Mutating a minibinder against LptC

The target is the LPS export ABC transporter periplasmic protein LptC, from a Gammaproteobacteria bacterium.

Target sequence: MVFSVLIALSMASWYLSELYNEIENQTEEITLPTNQFYMLSTRILGTDSNGESLYKIEANHAQQLENDEIKFENVYITYSIESDVPWTINANSAIASANHEAFSLSGNVLAKNTNKLSGEITEISTQYLELQPRKYTVKTTSPVKIKIGEKILTATGLLALLDENQLMLESNVNGEFLPQ

Starting binder sequence: PILILKSGNYIFEYEPESPDDVDIDDDGNIVLHKPKMLAYYWNDNDGRYHPLEIEAPEFKLKQ

In silico complex, binder last:
């Protein structure tokens, strides 16, 4: 009786592990039930394709989701840390894709850059922003407000090429310029 | 010793400085106290693991 139960439990465990392997990867070893991590007040440093520092994410909470994305709460991102044109980005929340190719920032998103030569501050305000850190791009289809010094531009949709210092506004572009 | 912890597509390399840096909570989760560690995530576009440096006052790995 006891030996039969132990054999049955071993077979069930082996079968469940094998089933997970088929779901996750054809060649991967048997995986256990989904594990998740989370942490409070976290700081994460990410790298570019050369292994050099590219971004830092600070958040009040970070949690692995079932699809291996990471959800962050109250984020502050420093992007292109060692470039001449670093950006900072605040948001209420962010989701890093599982392959970390895209960060989707949501809620009171504010991106800032200070030009090192002129001291001019560029601010981008929106409700949603997608950062592709290794492609140096930022995009949204949401309404945006862009403040460059005392000049204000508004639009619906933005594509920014951060390594080229280019901002491309998609539609409904409007601006106010004060002669100074 | 270096502990290798796996969670989905993430791998964590953690080296505790004392036995008190690692714990098991009442729910059976692995708890790391004040970790400063390397992690790796899988990028299916290039078929490689890519490094992250992680620092937090507490890290939990749930079953």
């Amino acid at each position: 009786m006891v030996f039969s139960v132990l054999i049955a439990l071993s077979m069930a465990s082996w079968y469940l592990s094998e089933l997970y392997n088929e779901i996750e990867n054809q060649t991967e070893e048997i995986t256990l039930p989904t594990n998740q991590f989370y942490m409070l007040s976290t700081r994460i440093l990410g790298t570019d394709s050369n292994g050099e520092s590219l971004y830092k994410i600070e958040a009040n909470h970070a949690q692995q989701l079932e699809n291996d994305e990471i959800k962050f709460e109250n984020v502050y991102i420093t992007y292109s840390i060692e470039s001449d044109v670093p950006w900072t980005i605040n948001a209420n929340s962010a989701i890093a894709s599982a392959n970390h190719e895209a960060f989707s920032l949501s809620g009171n998103v504010l991106a800032k850059n200070t030009n090192k030569l002129s001291g001019e501050i560029t601010e981008i305000s929106t409700q949603y922003l997608e950062l592709q850190p290794r492609k140096y791009t930022v995009k949204t289809t949401s309404p945006v407000k862009i403040k460059i010094g005392e000049k204000i531009l508004t639009a619906t949709g933005l594509l920014a090429l951060l390594d080229e210092n280019q901002l491309m506004l998609e539609s409904n572009v409007n601006g106010e310029f004060l002669p100074q | 010793p270096i502990l290798i912890l796996k969670s989905g597509n993430y791998i964590f390399e953690y080296e505790p400085e004392s036995p008190d840096d690692v714990d098991i909570d009442d729910d059976g989760n692995i708890v790391l106290h004040k970790p400063k560690m390397l992690a790796y995530y899988w990028n299916d576009n290039d078929g490689r693991y890519h490094p992250l440096e992680i620092e937090a006052p507490e890290f939990k790995l749930k079953q």

All structures and binding outcomes described here come from computer prediction, and none has been measured.

What happens when the binder's first residue is changed by P1M? Predicted affinity stays about the same. Neither proline nor methionine makes a lasting contact with the target from this loop position, so the longer, more flexible side chain appears to have nothing to act on. The starting design remains the running best.

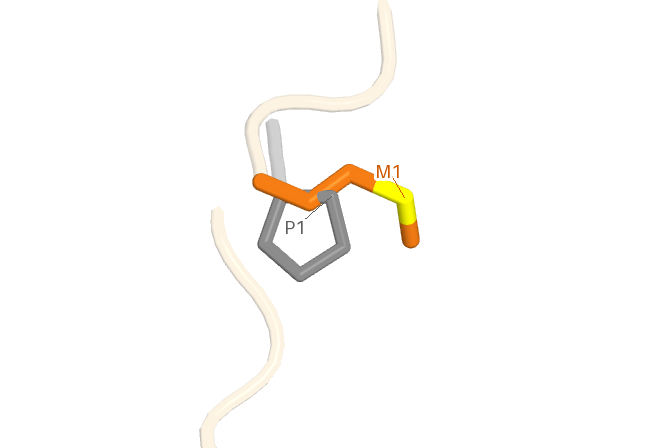
The P1M site, with the old side chain in gray and the new one in orange; target residues, blue in the close-ups, are too distant to be drawn here. Each close-up shows one of several predicted models, with close polar atoms joined by dashes; the text follows the consensus of the predictions, so the two can differ.

How does E53Y, in the binder's sixth strand, compare? It ranks higher and becomes the running best. Both glutamate and tyrosine form a backbone hydrogen bond with target L45 and rest against its side chain. Since the contacts are the same, the reason has to be inferred: an aromatic ring is probably a better neighbor for leucine than a charged carboxylate, and tyrosine also takes readily to a strand.

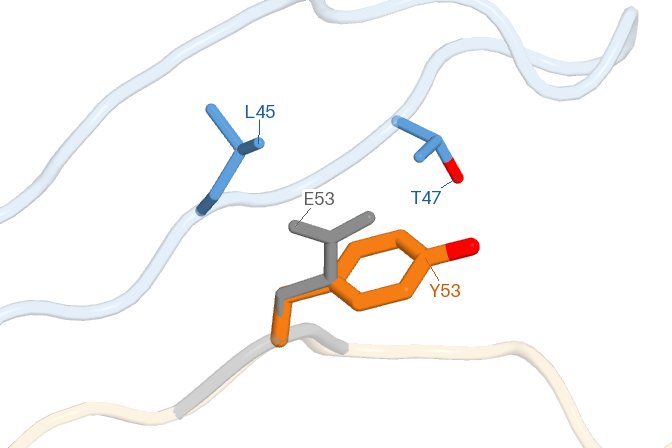
E53Y with target L45 and T47, the old binder overlaid on the new pose.

What does Y10V do in the binder's second strand? Predicted affinity falls sharply, and the mutation is dropped. Binder Y10 lies against target F37, Q64, D68 and I70, and hydrogen bonds to H100 and to the backbone of D68. With valine, the binder can no longer be placed reliably on the target. Valine has neither the ring's reach nor its hydroxyl, which suggests that this partly hydrophobic, partly polar site depends on a large side chain able to serve both parts.

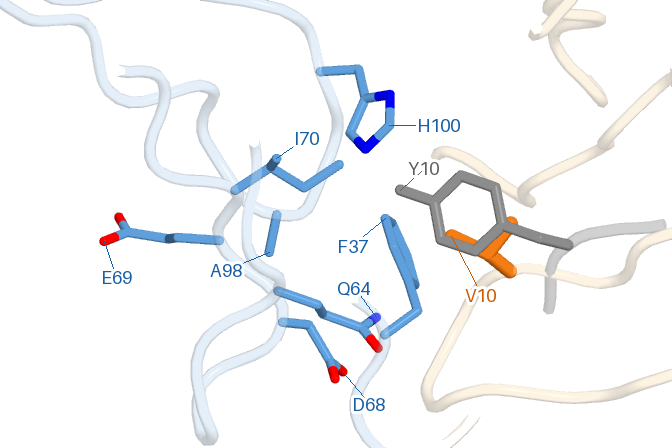
Y10V among target F37, Q64, D68, I70 and H100.

How does the binder fare with N43Y in its fifth strand? The variant ranks lower than the running best and is set aside. Binder N43 touches target N99 and hydrogen bonds to E101, both in a loop. The tyrosine variant has no dependable predicted pose, so its contacts cannot be read. A plausible explanation is that a compact amide fits this polar loop, while a bulky ring cannot offer a hydrogen bond at the same distance.

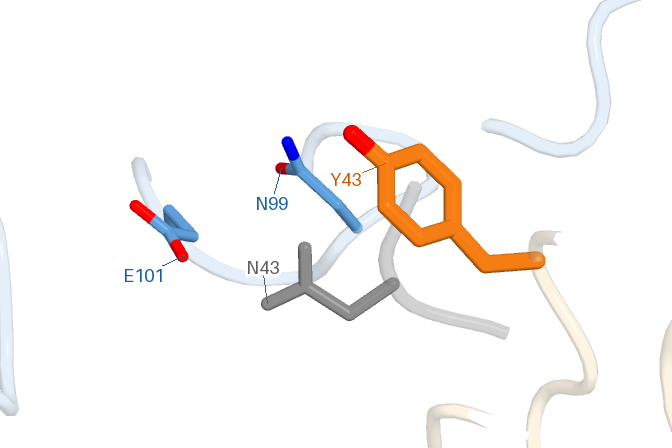
N43Y near target N99 and E101, the variant overlaid on the earlier design's pose.

What is the effect of K62Q, near the end of the binder's sixth strand? The ranking hardly moves, and K62 is retained. Glutamine preserves lysine's backbone hydrogen bond with target Q36 and its contacts with Q36 and Y38. Both side chains are long enough to lie along these residues, and the positive charge seems to add little.

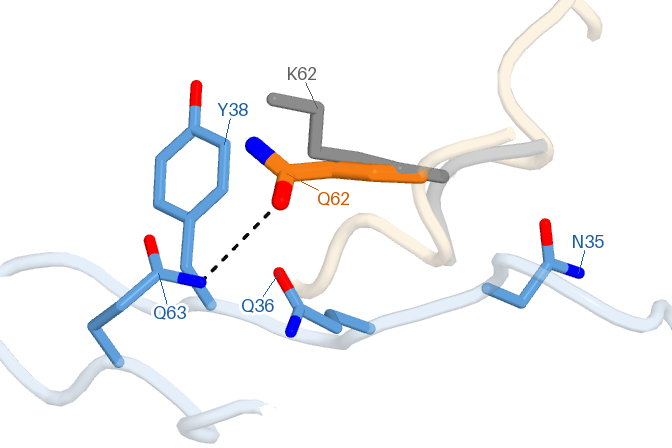
K62Q beside target N35, Q36 and Y38.

And Q63M, at the binder's C-terminus? Predicted affinity is essentially unchanged, so the running best stands. Glutamine only grazes target T34 and N35, and methionine brushes the same residues along with L32. Such glancing contact from a chain end probably buries too little surface for a more hydrophobic side chain to help.

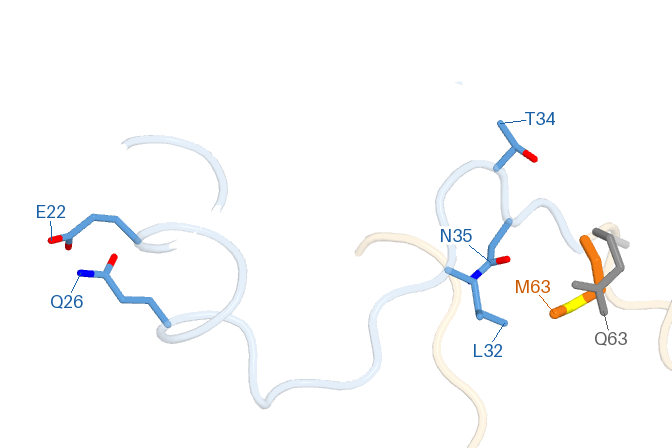
Q63M with target L32, T34 and N35 among the nearby residues.

What follows from V22F in the binder's third strand? Predicted affinity falls, and valine stays. Binder V22 has no persistent contact with the target, yet the phenylalanine variant yields no trustworthy pose. Lost side-chain contacts therefore cannot explain the result. The larger ring may disturb the binder's own fold, though that is conjecture.

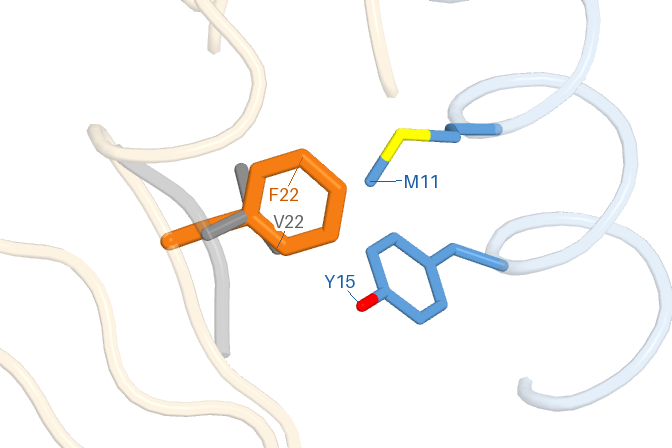
V22F with target M11 and Y15, the variant overlaid on the earlier design's pose.

Where does P57S, in the binder's sixth strand, leave the design? It ranks far higher and takes over as the running best, with Y53 carried along. Proline only rests against target S41. Serine forms a backbone-to-backbone hydrogen bond with target L40, and its side chain also bonds to the L40 backbone. Next door, binder E58 gains its own backbone bond and contact with L40, while Y10 loses its contact with target Q64.

The chemistry offers a likely reason. Proline has no backbone NH to donate, and its ring restricts the shape of the chain, so it tends to interrupt pairing between strands. Serine supplies that NH and adds a small hydroxyl, apparently letting the binder's strand close up against the target's.

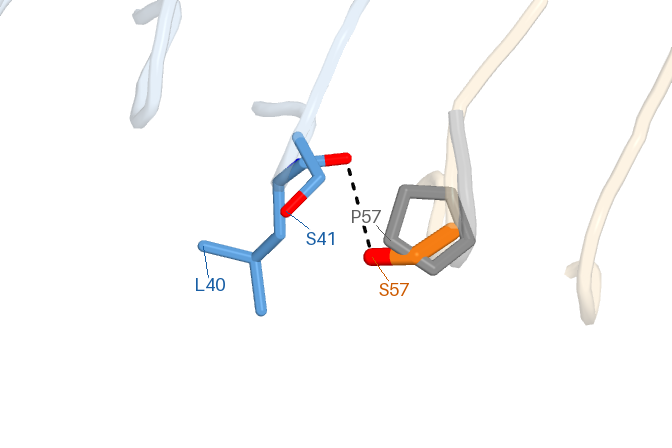
P57S with target L40 and S41, the old binder overlaid on the new pose.

What comes of K36R in the binder's fifth strand? The variant ranks level with the running best and is not adopted. One long, positively charged side chain replaces another, and neither engages the target consistently, so the interface has little reason to respond.

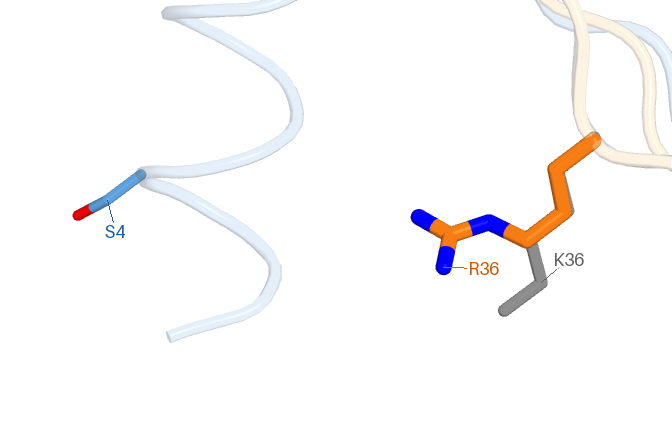
K36R with target S4.

How about L5F, in the binder's first strand? Predicted affinity shows no real change, and leucine is kept. In this design, neither leucine nor phenylalanine holds a stable contact with the target. Extra hydrophobic surface presumably earns nothing unless the pose buries it.

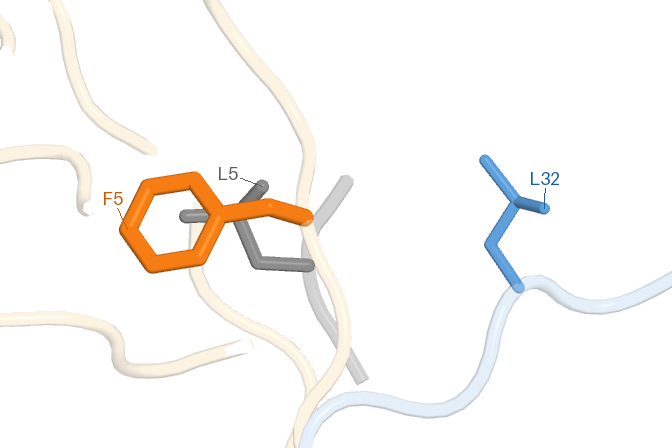
L5F with target L32.

What does N9Y do in the loop between the binder's first and second strands? Predicted affinity drops steeply, and the mutation is discarded. Binder N9 hydrogen bonds to target D68 through both its backbone and its side chain. Tyrosine keeps the backbone bond but loses the side-chain one, and a new contact between binder Y10 and target H100 does not make up for it. The short amide seems well placed to meet the aspartate. Asparagine also adopts turn shapes that most residues find awkward, which may contribute.

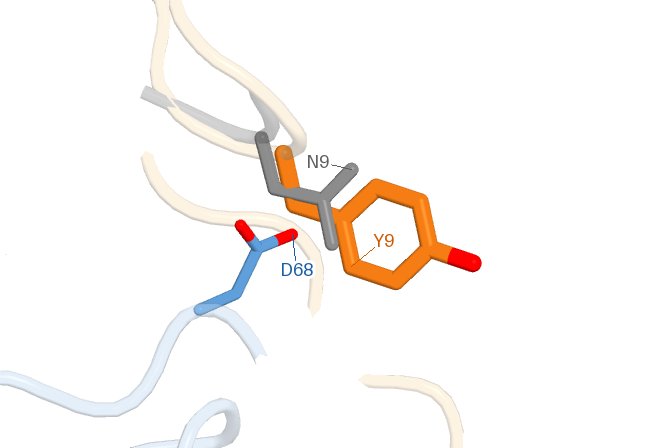
N9Y beside target D68.

How does A56V in the binder's sixth strand turn out? It ranks lower, so alanine remains. Valine touches target M39 and T42 just as alanine does, but the neighbors shift. Binder I54 loses its contact with M39 and binder E55 loses its backbone hydrogen bond to T42, although binder L61 gains a contact with target F37. The likely reading is that space here is tight, and a branched side chain nudges the adjoining stretch of strand away from the target.

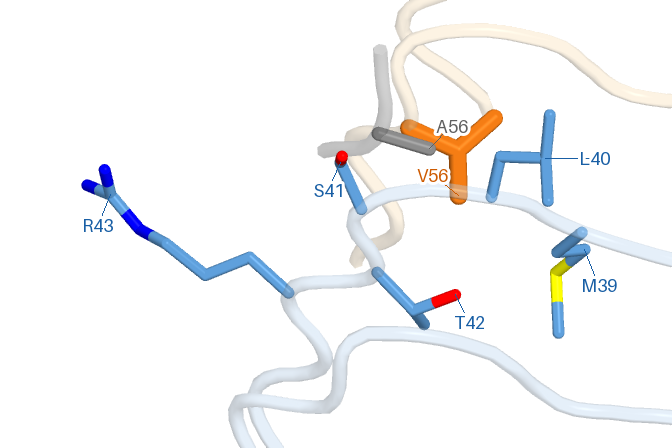
A56V with target M39, L40, S41, T42 and R43.

What happens when K6V in the binder's first strand is combined with F59M in its sixth? Predicted affinity rises, and the double variant becomes the running best, adding to Y53 and S57. Binder K6 only skims target N35, whereas V6 makes backbone hydrogen bonds with target L32 and T34. Pairing also spreads along the strand: binder I2 now bonds to the backbones of target E28 and I30, and binder I4 to that of target I30. M59 keeps the contacts that phenylalanine had with target F37 and M39, while binder K62 loses its contact with Y38.

Valine favors strand geometry, so it may help the binder's N-terminus line up with the target. Methionine, for its part, remains a suitable partner for a hydrophobic patch. Neither mutation is tested alone, so the gain belongs to the pair.

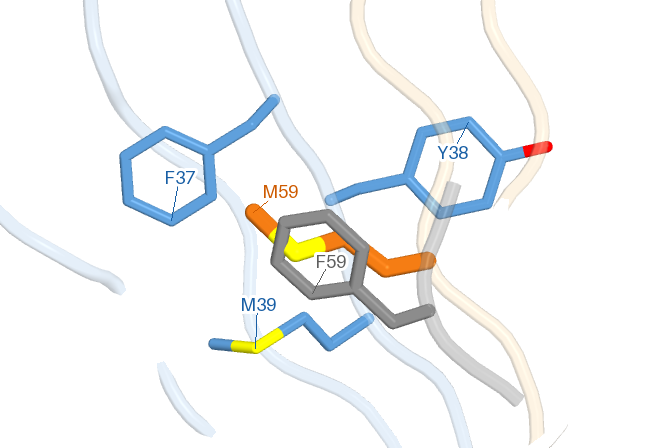
F59M, one mutation of the pair, with target F37, Y38 and M39.

What is the result of I4V in the binder's first strand? The ranking is about even, and I4 stays. Valine retains the backbone hydrogen bonds with target I30 and L32 and the contact with T31, and it also touches E29. Both side chains are branched and suit a strand, and the slight trim leaves the pairing intact.

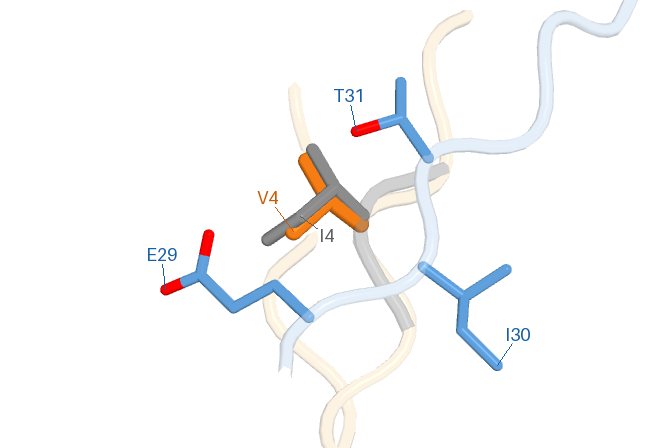
I4V alongside target E29, I30 and T31.

How does D44E, in the loop after the binder's fifth strand, compare? Predicted affinity holds steady, leaving the running best as it is. Aspartate and glutamate each hydrogen bond to target N99. With both partners in loops, there is probably enough give to absorb the longer side chain.

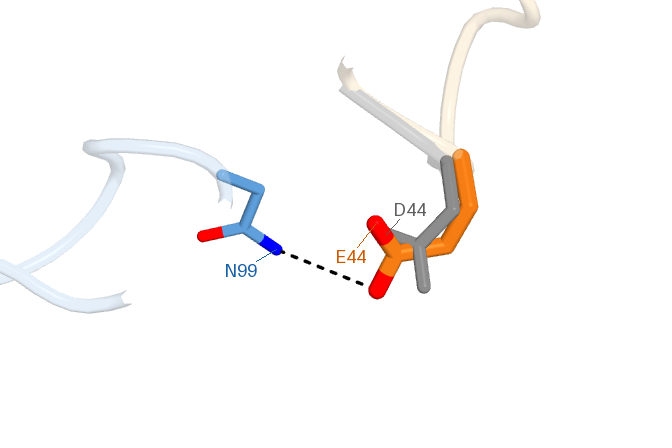
D44E beside target N99.

What does Y10L do in the binder's second strand? This variant ranks lower and is not carried forward. Leucine still touches target F37 and H100, but it loses tyrosine's contacts with D68 and I70 and the hydrogen bonds to H100 and the D68 backbone. The binder's first strand also slips: I2 and I4 give up backbone bonds in the target's E28 to I30 stretch, while L3 pairs with target I30 and L32 and touches T31. Together with Y10V, this suggests that hydrophobic character alone is not enough at position 10, where tyrosine provides both reach and hydrogen bonding.

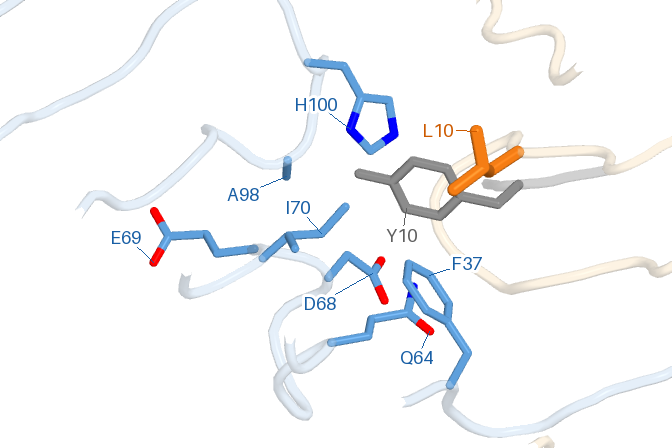
Y10L among target F37, Q64, D68, I70 and H100.

What comes of pairing N9P, in the binder's first loop, with F12A in its second strand? Predicted affinity falls, and both mutations are left behind. Proline still touches target D68, but with neither a backbone NH nor a side-chain amide, it loses asparagine's hydrogen bonds to that residue. Alanine no longer reaches target F37 as F12 does. Nearby, binder Y10 loses its hold on D68 and binder S7 loses its bond to the backbone of target Q36, while binder L3 gains a contact with target L32. The loss at position 9 echoes N9Y, but either mutation, or both, could account for the decline.

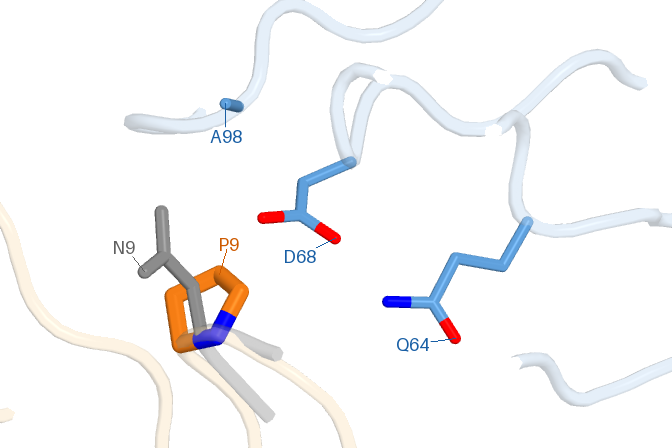
N9P, one mutation of the pair, with target Q64, D68 and A98.

What is the effect of I4M in the binder's first strand? It ranks alongside the running best, which keeps its isoleucine. Methionine makes the same backbone hydrogen bonds with target I30 and L32 and the same contact with T31. As with I4V, the backbone seems to matter more here than the exact shape of the hydrophobic side chain.

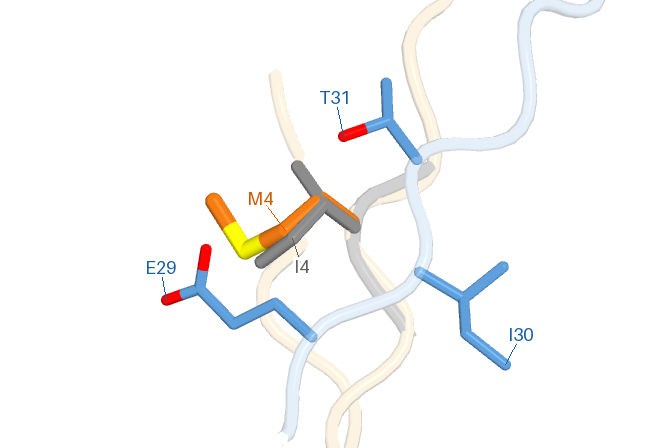
I4M alongside target E29, I30 and T31.

The best design overall carries K6V, E53Y, P57S and F59M. It ranks far higher than the starting binder, and its interface is predicted with confidence.

Final binder sequence: PILILVSGNYIFEYEPESPDDVDIDDDGNIVLHKPKMLAYYWNDNDGRYHPLYIEASEMKLKQ

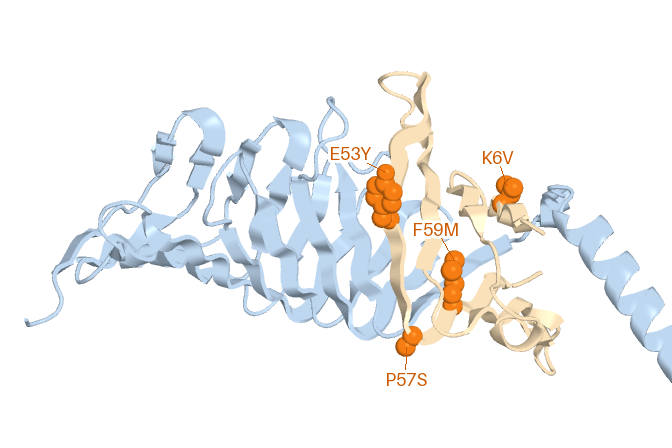
The final complex, with the target in pale blue, the binder in pale orange and the side chains that differ from the start as orange spheres.

Above all, the predictions favor a binder that pairs its backbone with the target's strands. Binder I2, I4 and V6 run along target E28 to T34, and binder residues 53 to 62 run along target L45 back to N35. Position 57 does much better with serine, which can donate hydrogen bonds, than with proline. Position 56 prefers small alanine to valine, and position 53 prefers tyrosine to glutamate beside target L45. Position 4 accepts isoleucine, valine or methionine, while V6 and M59 are supported as a pair.

Among the side chains, the predictions favor tyrosine at binder position 10, reaching target F37, D68, I70 and H100. They also favor asparagine at position 9 for target D68, and at position 43 for target N99 and E101. Either acidic residue serves at position 44. Hydrophobic F12 and M59 cover target F37, with M59 also meeting M39, although neither position is tested alone.

The changes to avoid, by these predictions, are a smaller aliphatic residue at position 10, tyrosine in place of either asparagine, and the larger side chains tried at 56 and at 22, even though the latter makes no lasting target contact. The substitutions tried at binder positions 1, 5, 36, 62 and 63 make little difference to predicted affinity.